Tuning an antibody Fv against a DUF1488 domain-containing protein

The starting design was an antibody Fv modelled against a DUF1488 domain-containing protein from Pseudomonadota.

Starting design: VH: QITLKESGPTLVKPTQTLTLTCTFSGFSPPPNMYQESWIRQPPGKALEWLALISKTGGKYNNPSLKSRLTVTKDTSKNQVVLTMTNMDPVDTATYYCARVDFSPHGHYWGQGTLVTVSS VL: DIQMTQSPSSLSTSVGDRVTITCRASQGENEFLAWYQQKPGKAPKLLIYEASTLGSGVASRFSGSGSGTDFTFTISSLQPEDVATYFCQQFFINMFTFGQGTKLEIK

Target: MDTVETFYTVSLCDYPGLPEQERQRAEARYARVMERQLGGAEQVALALECVLGLEDTPPEEITEEAKALFARWTKASNAAIQAGMQGLGDGESSFFEVRFS

Structure prediction before any mutation:
Amino acid sequence: MDTVETFYTVSLCDYPGLPEQERQRAEARYARVMERQLGGAEQVALALECVLGLEDTPPEEITEEAKALFARWTKASNAAIQAGMQGLGDGESSFFEVRFS
Amino acid sequence: QITLKESGPTLVKPTQTLTLTCTFSGFSPPPNMYQESWIRQPPGKALEWLALISKTGGKYNNPSLKSRLTVTKDTSKNQVVLTMTNMDPVDTATYYCARVDFSPHGHYWGQGTLVTVSS
Amino acid sequence: DIQMTQSPSSLSTSVGDRVTITCRASQGENEFLAWYQQKPGKAPKLLIYEASTLGSGVASRFSGSGSGTDFTFTISSLQPEDVATYFCQQFFINMFTFGQGTKLEIK
């Protein structure tokens, strides 16, 4: 039982000229922090489903549970961005994208 | 380098409809990667959020401006368009398009365009 | 309808002084509050996000704190290049709102 299914992918976007190996290390640092903060890879994907669904949800229909999960996601993402960008130069236009696999 | 640029008329008469276009250049991002917002600032006054269009195409307007605003996205042209009806001199402001989010990365503002509403 | 109220609306002080600006939300929603610096004729520049986290490349003399409805922005030692208008902004899901701004000048 050595195969782990991939639930999501991370891409560092809009950072031109970054060597691929450094890009992959940044993406891995981001993912490790997200998983630590949210409780594992499957939990990251479950939170992503909620967060993406909220983009089409009227404010009055957003549950308190969804708001709490969005807040946990956002705090995790901000911490993960700091870790992912560690040791990289000016990346003000860059961002990390999380997508389902 | 990604840039945002507002274009449209700089002078509009009262009651006319304003149409502003935000054009993205630099990278060609997929249409579902960015939330886009319109923000205005009257001379010497506070910033006011007008509208946004979400990554998935959800449209949200400032309730104080209600039905005056329409925002659309044309991904084939890398553009977001704001339409604002029934312009009045109090709507004179610098209009910005912006990509703003809870995180500072991926965060950019256009240079802004001054729109004057006068006869 | 959530409103952000900044205090003071203007401030004149000396180089080297500590500057404190406050922002009060009418309702406590979350901690996703940002502080911006805006110089005349320019778009706003993000300084602080998530109430207290310094933006990339932002000088360490800038700081933020607070939670709930009350947030504070501080410049530990005012520099001449800090003359600007400062805004708070609270993020919500699919909307956001700005404070009215604080104009900072050097006397």

All structures and binding outcomes here came from computational prediction, not measurement. Numbering is sequential along each chain and follows no antibody scheme.

Heavy-chain CDR-H2 sat against target E55, D56 and P59, while CDR-H1 reached target D14 and the strand carrying F95 and E97. CDR-H3 lay along the target helix bearing F70, T74 and I81. The light chain touched that same helix, with CDR-L3 extending to target L54 and I62. Each variant was built on the best design so far, the incumbent.

1. The first mutation was S to T at heavy-chain position 54, in CDR-H2, where serine rested against target E55. The variant was predicted to outperform the starting design and became the incumbent. Threonine kept the packing and added a hydrogen bond to target E55, as did heavy-chain T56. Its branched side chain may have steadied the hydroxyl, outweighing lost contacts with target D14, E97 and K67.

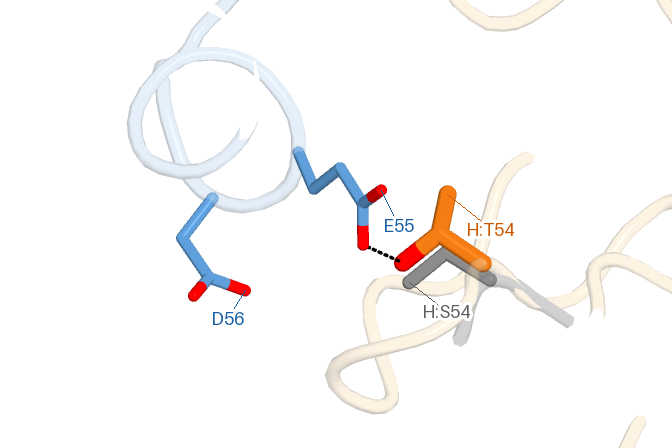
Heavy-chain S to T at position 54, with the old side chain gray, the new one orange, and target E55 and D56 blue. The close-ups each come from a single predicted structure, whose polar contacts are dashed; the text counts only contacts that most of the models share.

2. This variant combined Y to F at heavy-chain position 60 with F to L at heavy-chain position 102. The CDR-H2 tyrosine hydrogen-bonded to the backbone of target E55, and the CDR-H3 phenylalanine touched target F70 and T74. Predicted affinity was about unchanged, so the incumbent stayed. Both replacements kept their packing. The hydroxyl's bond vanished, perhaps offset by one regained between heavy-chain Y34 and target D14.

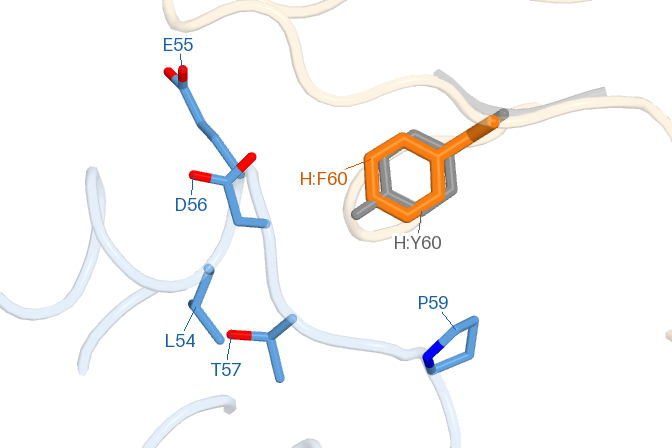
Heavy-chain Y to F at position 60, near target L54, E55, T57 and P59.

3. The mutations were M to L at heavy-chain position 33 and Y to K at light-chain position 49. The CDR-H1 methionine only grazed target E97, while the framework tyrosine lay against target N78 and hydrogen-bonded to Q82. In silico, this looked like a major downgrade. No reliable binding arrangement emerged, so contacts could not show which mutation was responsible.

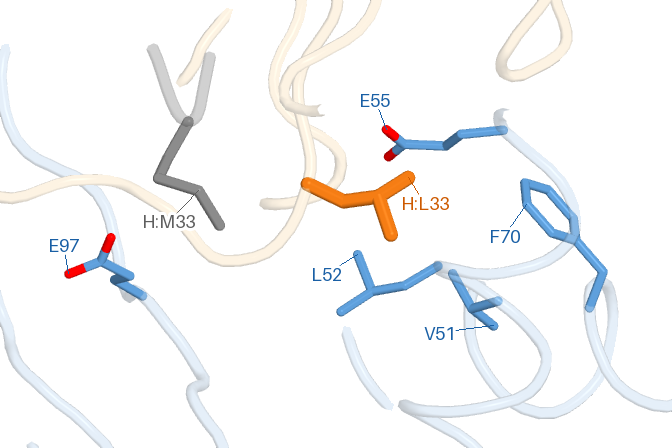
Heavy-chain M to L at position 33, overlaid on the earlier design's pose near target V51, L52 and E97.

4. Y to V at heavy-chain position 34 came with H to G at heavy-chain position 105. The CDR-H1 tyrosine touched target F95; the CDR-H3 histidine nestled among target I81, M85 and F95 and hydrogen-bonded to S94. The incumbent was predicted to be the far better binder. The variant could not be placed with confidence, plausibly because removing both rings left target F95 poorly covered.

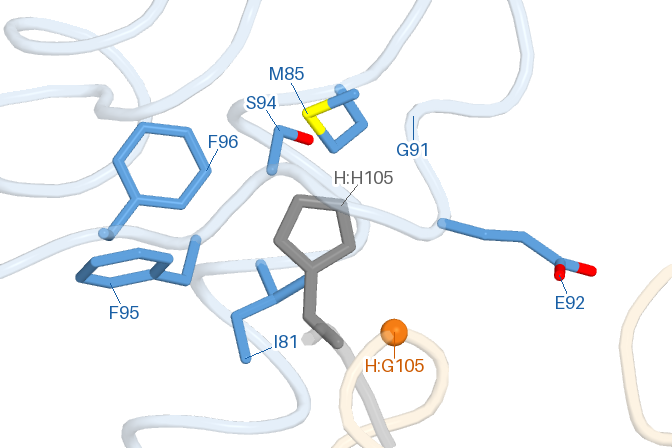
Heavy-chain H to G at position 105, among target I81, M85, S94 and F95.

5. In CDR-H3, S to F at heavy-chain position 103 accompanied Y to R at heavy-chain position 108. Serine brushed target N78 and I81, and tyrosine leaned on target S93. Predicted affinity was reduced. Phenylalanine reached target T74, S77 and I81, and arginine still touched S93, but heavy-chain H105 lost its hold on target S94, suggesting a disturbed loop.

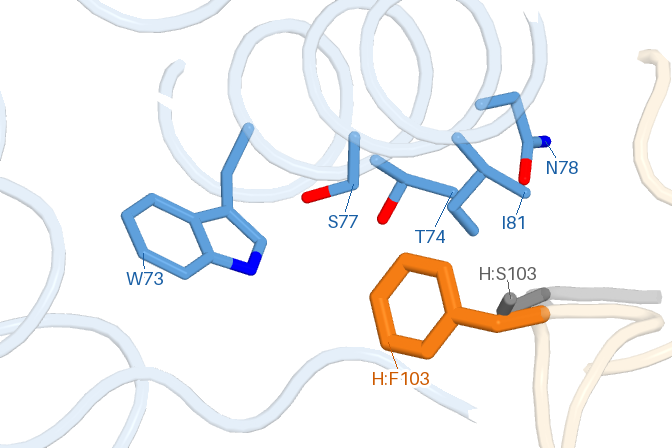
Heavy-chain S to F at position 103, facing target W73, T74, S77 and I81.

6. Next, S to F at heavy-chain position 103 was made alone, replacing the same light contact with target N78 and I81. Computationally, it looked like a downgrade. The ring again met target T74, S77 and I81, while heavy-chain H105 lost contact with target M85 and its bond to the S94 backbone. Bulk here probably unsettled the histidine, and could account for the previous result too.

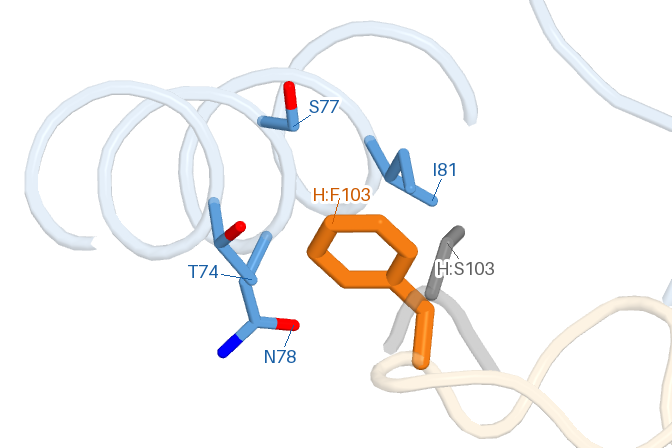
Heavy-chain S to F at position 103, beside target T74, S77, N78 and I81.

7. The mutation was K to R at heavy-chain position 55, whose backbone hydrogen-bonded to target E55. The incumbent was expected to remain the better binder. Arginine formed a salt bridge with target E55, but the backbone bond disappeared, along with the bond from heavy-chain T54. The new charge pair apparently did not repay the disruption to CDR-H2.

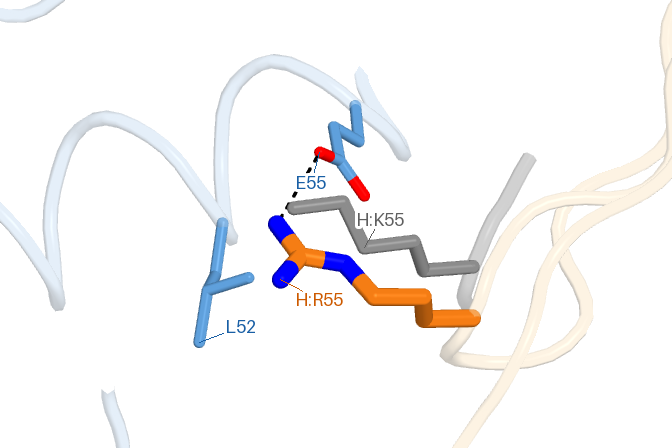
Heavy-chain K to R at position 55, near target L52 and E55.

8. This variant made Y to D at heavy-chain position 60, where tyrosine lay against target E55 and bonded to its backbone. Predicted affinity fell sharply, and no dependable pose was found. Since phenylalanine had been tolerated in variant 2, the likely trouble was losing the ring or putting negative charge near target E55 and D56.

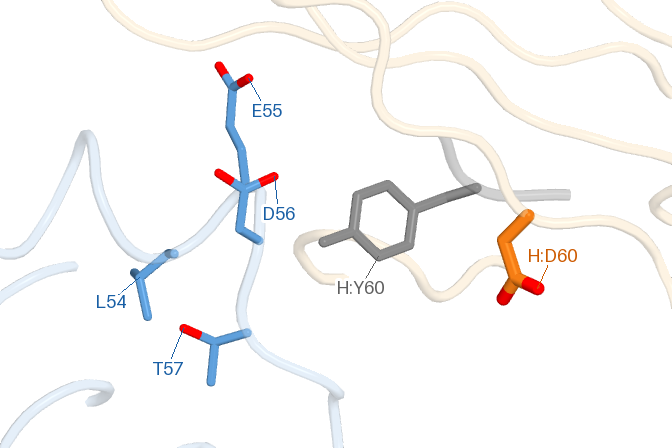
Heavy-chain Y to D at position 60, beside target L54, E55, D56 and T57.

9. T to S at heavy-chain position 54 was paired with F to L at heavy-chain position 102. Threonine hydrogen-bonded to target E55, and phenylalanine covered target F70 and T74. The modelling indicated a large downgrade. Leucine retained both partners, but serine lost the hydrogen bond, and heavy-chain H105 let go of target S94. Given variant 1, the return to serine probably explained part of the drop.

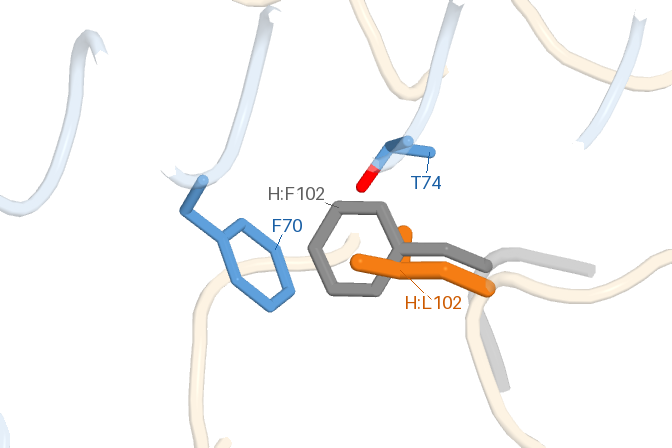
Heavy-chain F to L at position 102, against target F70 and T74.

10. The mutations were F to T at heavy-chain position 27 and Y to F at light-chain position 49. The CDR-H1 phenylalanine skimmed target D14, while the tyrosine touched target N78 and hydrogen-bonded to Q82. The prediction favored the incumbent as the better binder. Threonine made no lasting contact, and the new phenylalanine only grazed target N78 and Q82. The missing hydroxyl may have mattered, though neither mutation was isolated.

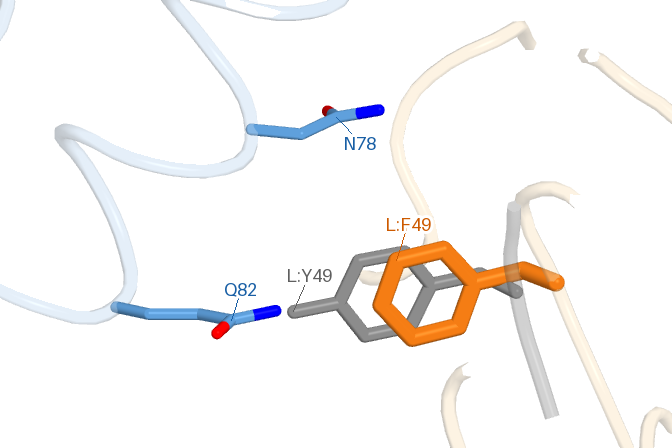
Light-chain Y to F at position 49, near target N78 and Q82.

11. F to N at heavy-chain position 102 replaced the ring lying against target F70 and T74. Predicted affinity was essentially unchanged, and the mutation was not kept. Asparagine still touched target T74, and its backbone hydrogen-bonded to target N78. Heavy-chain P104 also met target I81, so new contacts may have compensated for the ring.

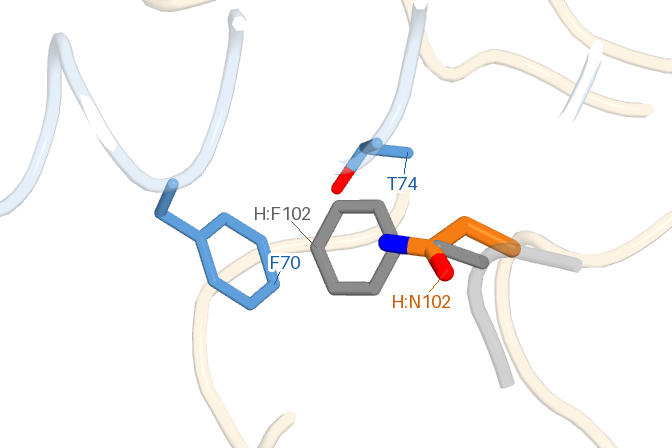
Heavy-chain F to N at position 102, beside target F70 and T74.

12. F to L at heavy-chain position 102 came with N to H at light-chain position 94. Phenylalanine contacted target F70 and T74, and the CDR-L3 asparagine bonded to the backbone of target L54. In silico, the pair looked like a steep downgrade. Histidine kept that bond and touched target E55, but the Fv shifted, leaving leucine scarcely engaged and heavy-chain Y34 and R99 off target F95. The larger histidine may have prompted the shift, though it was never tried alone.

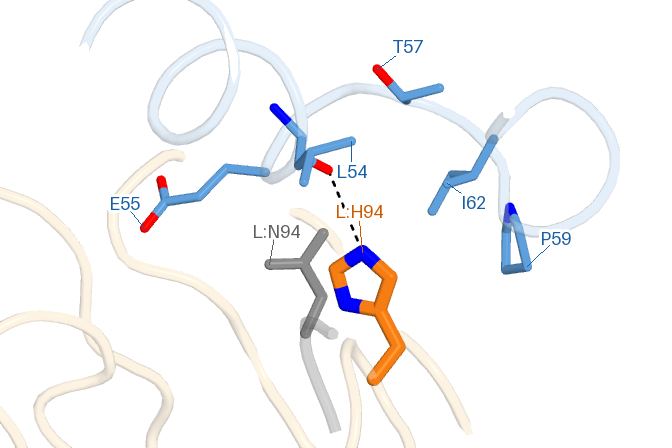
Light-chain N to H at position 94, near target L54, E55, P59 and I62.

13. This variant joined H to G at heavy-chain position 105 with F to N at light-chain position 32. Histidine engaged target I81, M85, S94 and F95; the CDR-L1 phenylalanine lay across target A71, T74 and K75. The incumbent was predicted to bind far better. The variant had no trustworthy pose, possibly because both chains lost a packing ring at once.

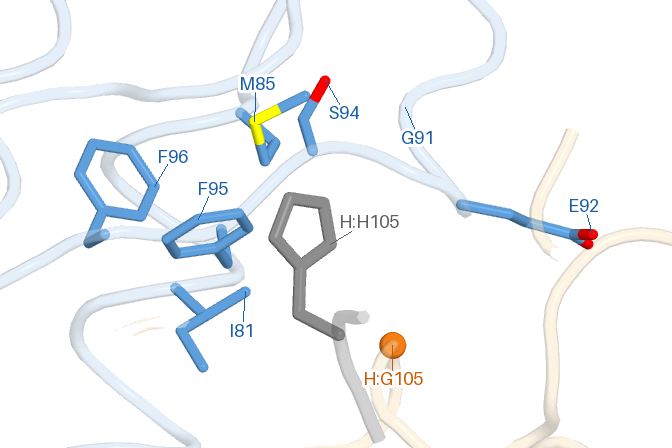
Heavy-chain H to G at position 105, with target I81, M85, S94 and F95.

14. F to Y at light-chain position 32 added a hydroxyl to the ring covering target A71, T74 and K75. Predicted affinity was greatly reduced. With no convincing pose, the cause stayed uncertain, but the ring may have fitted the helix too closely to accommodate an extra polar group.

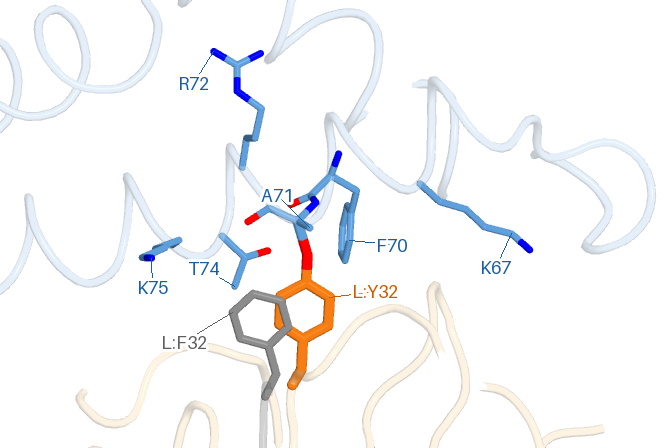
Light-chain F to Y at position 32, facing target A71, T74 and K75.

15. T to K at heavy-chain position 56 accompanied F to Q at heavy-chain position 102. Threonine held target E55 through backbone and side chain, and phenylalanine touched target F70 and T74. Computationally, this looked like an upgrade, and it became the incumbent. Lysine kept the backbone bond, lay along target L52 and E55, and formed a salt bridge with D56, while glutamine retained target T74. Heavy-chain S103 gained a hydrogen bond to target N78, and light-chain E29 regained its salt bridge with target K67. A long cation plausibly suited the acidic patch, but the mutations' contributions could not be separated.

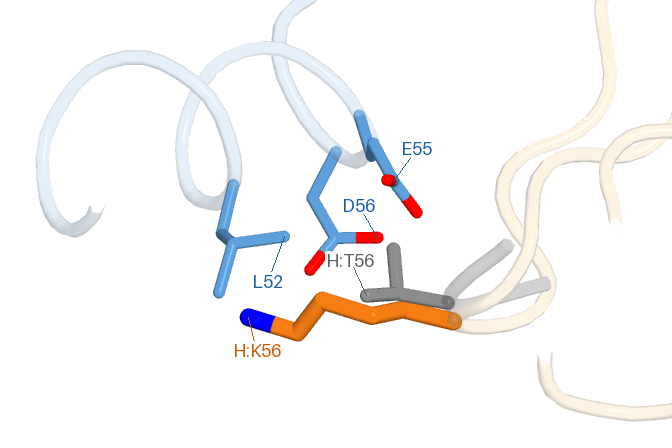
Heavy-chain T to K at position 56, beside target L52, E55 and D56.

16. The mutation was N to P at heavy-chain position 32, a CDR-H1 residue without consistent target contact. The incumbent was expected to be much the better binder. Proline touched target L52 and its neighbors found new contacts, but heavy-chain Y34 came off target F95 and heavy-chain Y60 stopped packing against target E55. Proline's constrained backbone probably reshaped the loop.

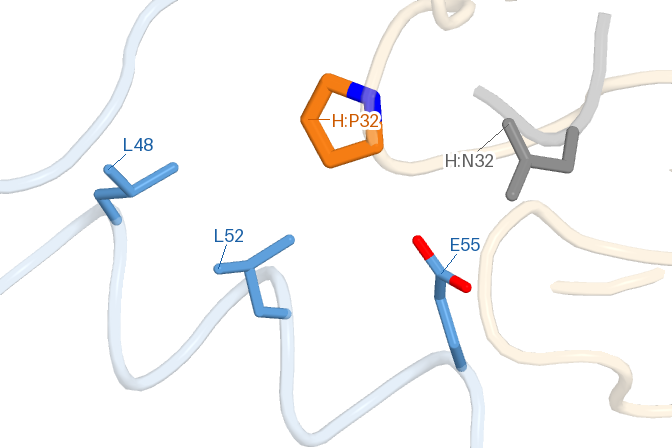
Heavy-chain N to P at position 32, with the old binder overlaid on the new pose near target L48, L52 and E55.

17. S to F at heavy-chain position 103 was combined with I to L at light-chain position 93. Serine now hydrogen-bonded to target N78, and the CDR-L3 isoleucine sat among target L54, I62, K67 and F70. Predicted affinity dropped a long way. Phenylalanine traded the bond for contact with target T74 and S77, leucine kept only target I62 and F70, and CDR-H2 lost bonds to target E55. Poorer leucine fit may have added to the phenylalanine penalty seen earlier.

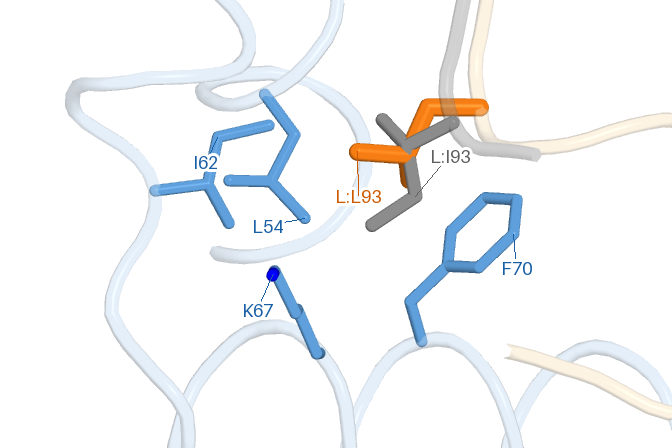
Light-chain I to L at position 93, among target L54, I62, K67 and F70.

The best design overall was variant 15, carrying S to T at position 54, T to K at position 56 and F to Q at position 102, all in the heavy chain. It was predicted to bind far better than the start, with moderate confidence in the modelled interface.

Final design: VH: QITLKESGPTLVKPTQTLTLTCTFSGFSPPPNMYQESWIRQPPGKALEWLALITKKGGKYNNPSLKSRLTVTKDTSKNQVVLTMTNMDPVDTATYYCARVDQSPHGHYWGQGTLVTVSS VL: DIQMTQSPSSLSTSVGDRVTITCRASQGENEFLAWYQQKPGKAPKLLIYEASTLGSGVASRFSGSGSGTDFTFTISSLQPEDVATYFCQQFFINMFTFGQGTKLEIK

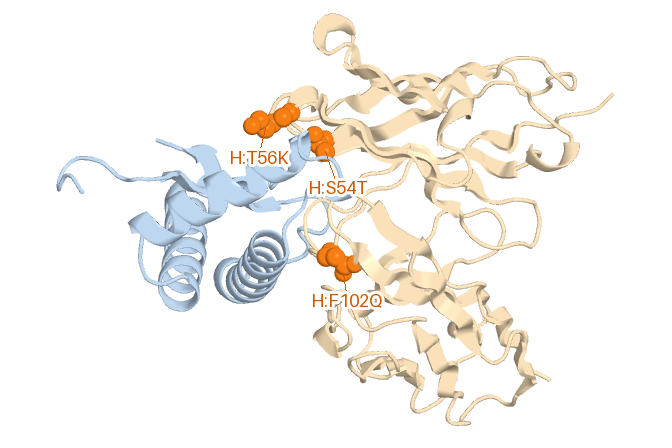
The whole final complex, with the target pale blue, the binder pale orange and side chains that differ from the start as orange spheres.

For this target, the predictions favored hydrogen bonds and positive charge around its acidic E55 and D56, supplied by heavy-chain T54, K55 and K56, with an aromatic ring at heavy-chain position 60. Heavy-chain Y34 and H105 covered target F95, light-chain F32 and Y49 lay along the helix, and light-chain I93 filled the hydrophobic patch around target I62 and F70. Of those five, only light-chain F32 was changed alone. Heavy-chain position 102 accepted a polar amide, and position 103 preferred small serine to phenylalanine.

The predictions argued against proline at heavy-chain position 32, arginine at 55, aspartate at 60 and tyrosine at light-chain position 32. They also generally disfavored new contacts that came at the expense of the existing hold on target E55, S94 and F95.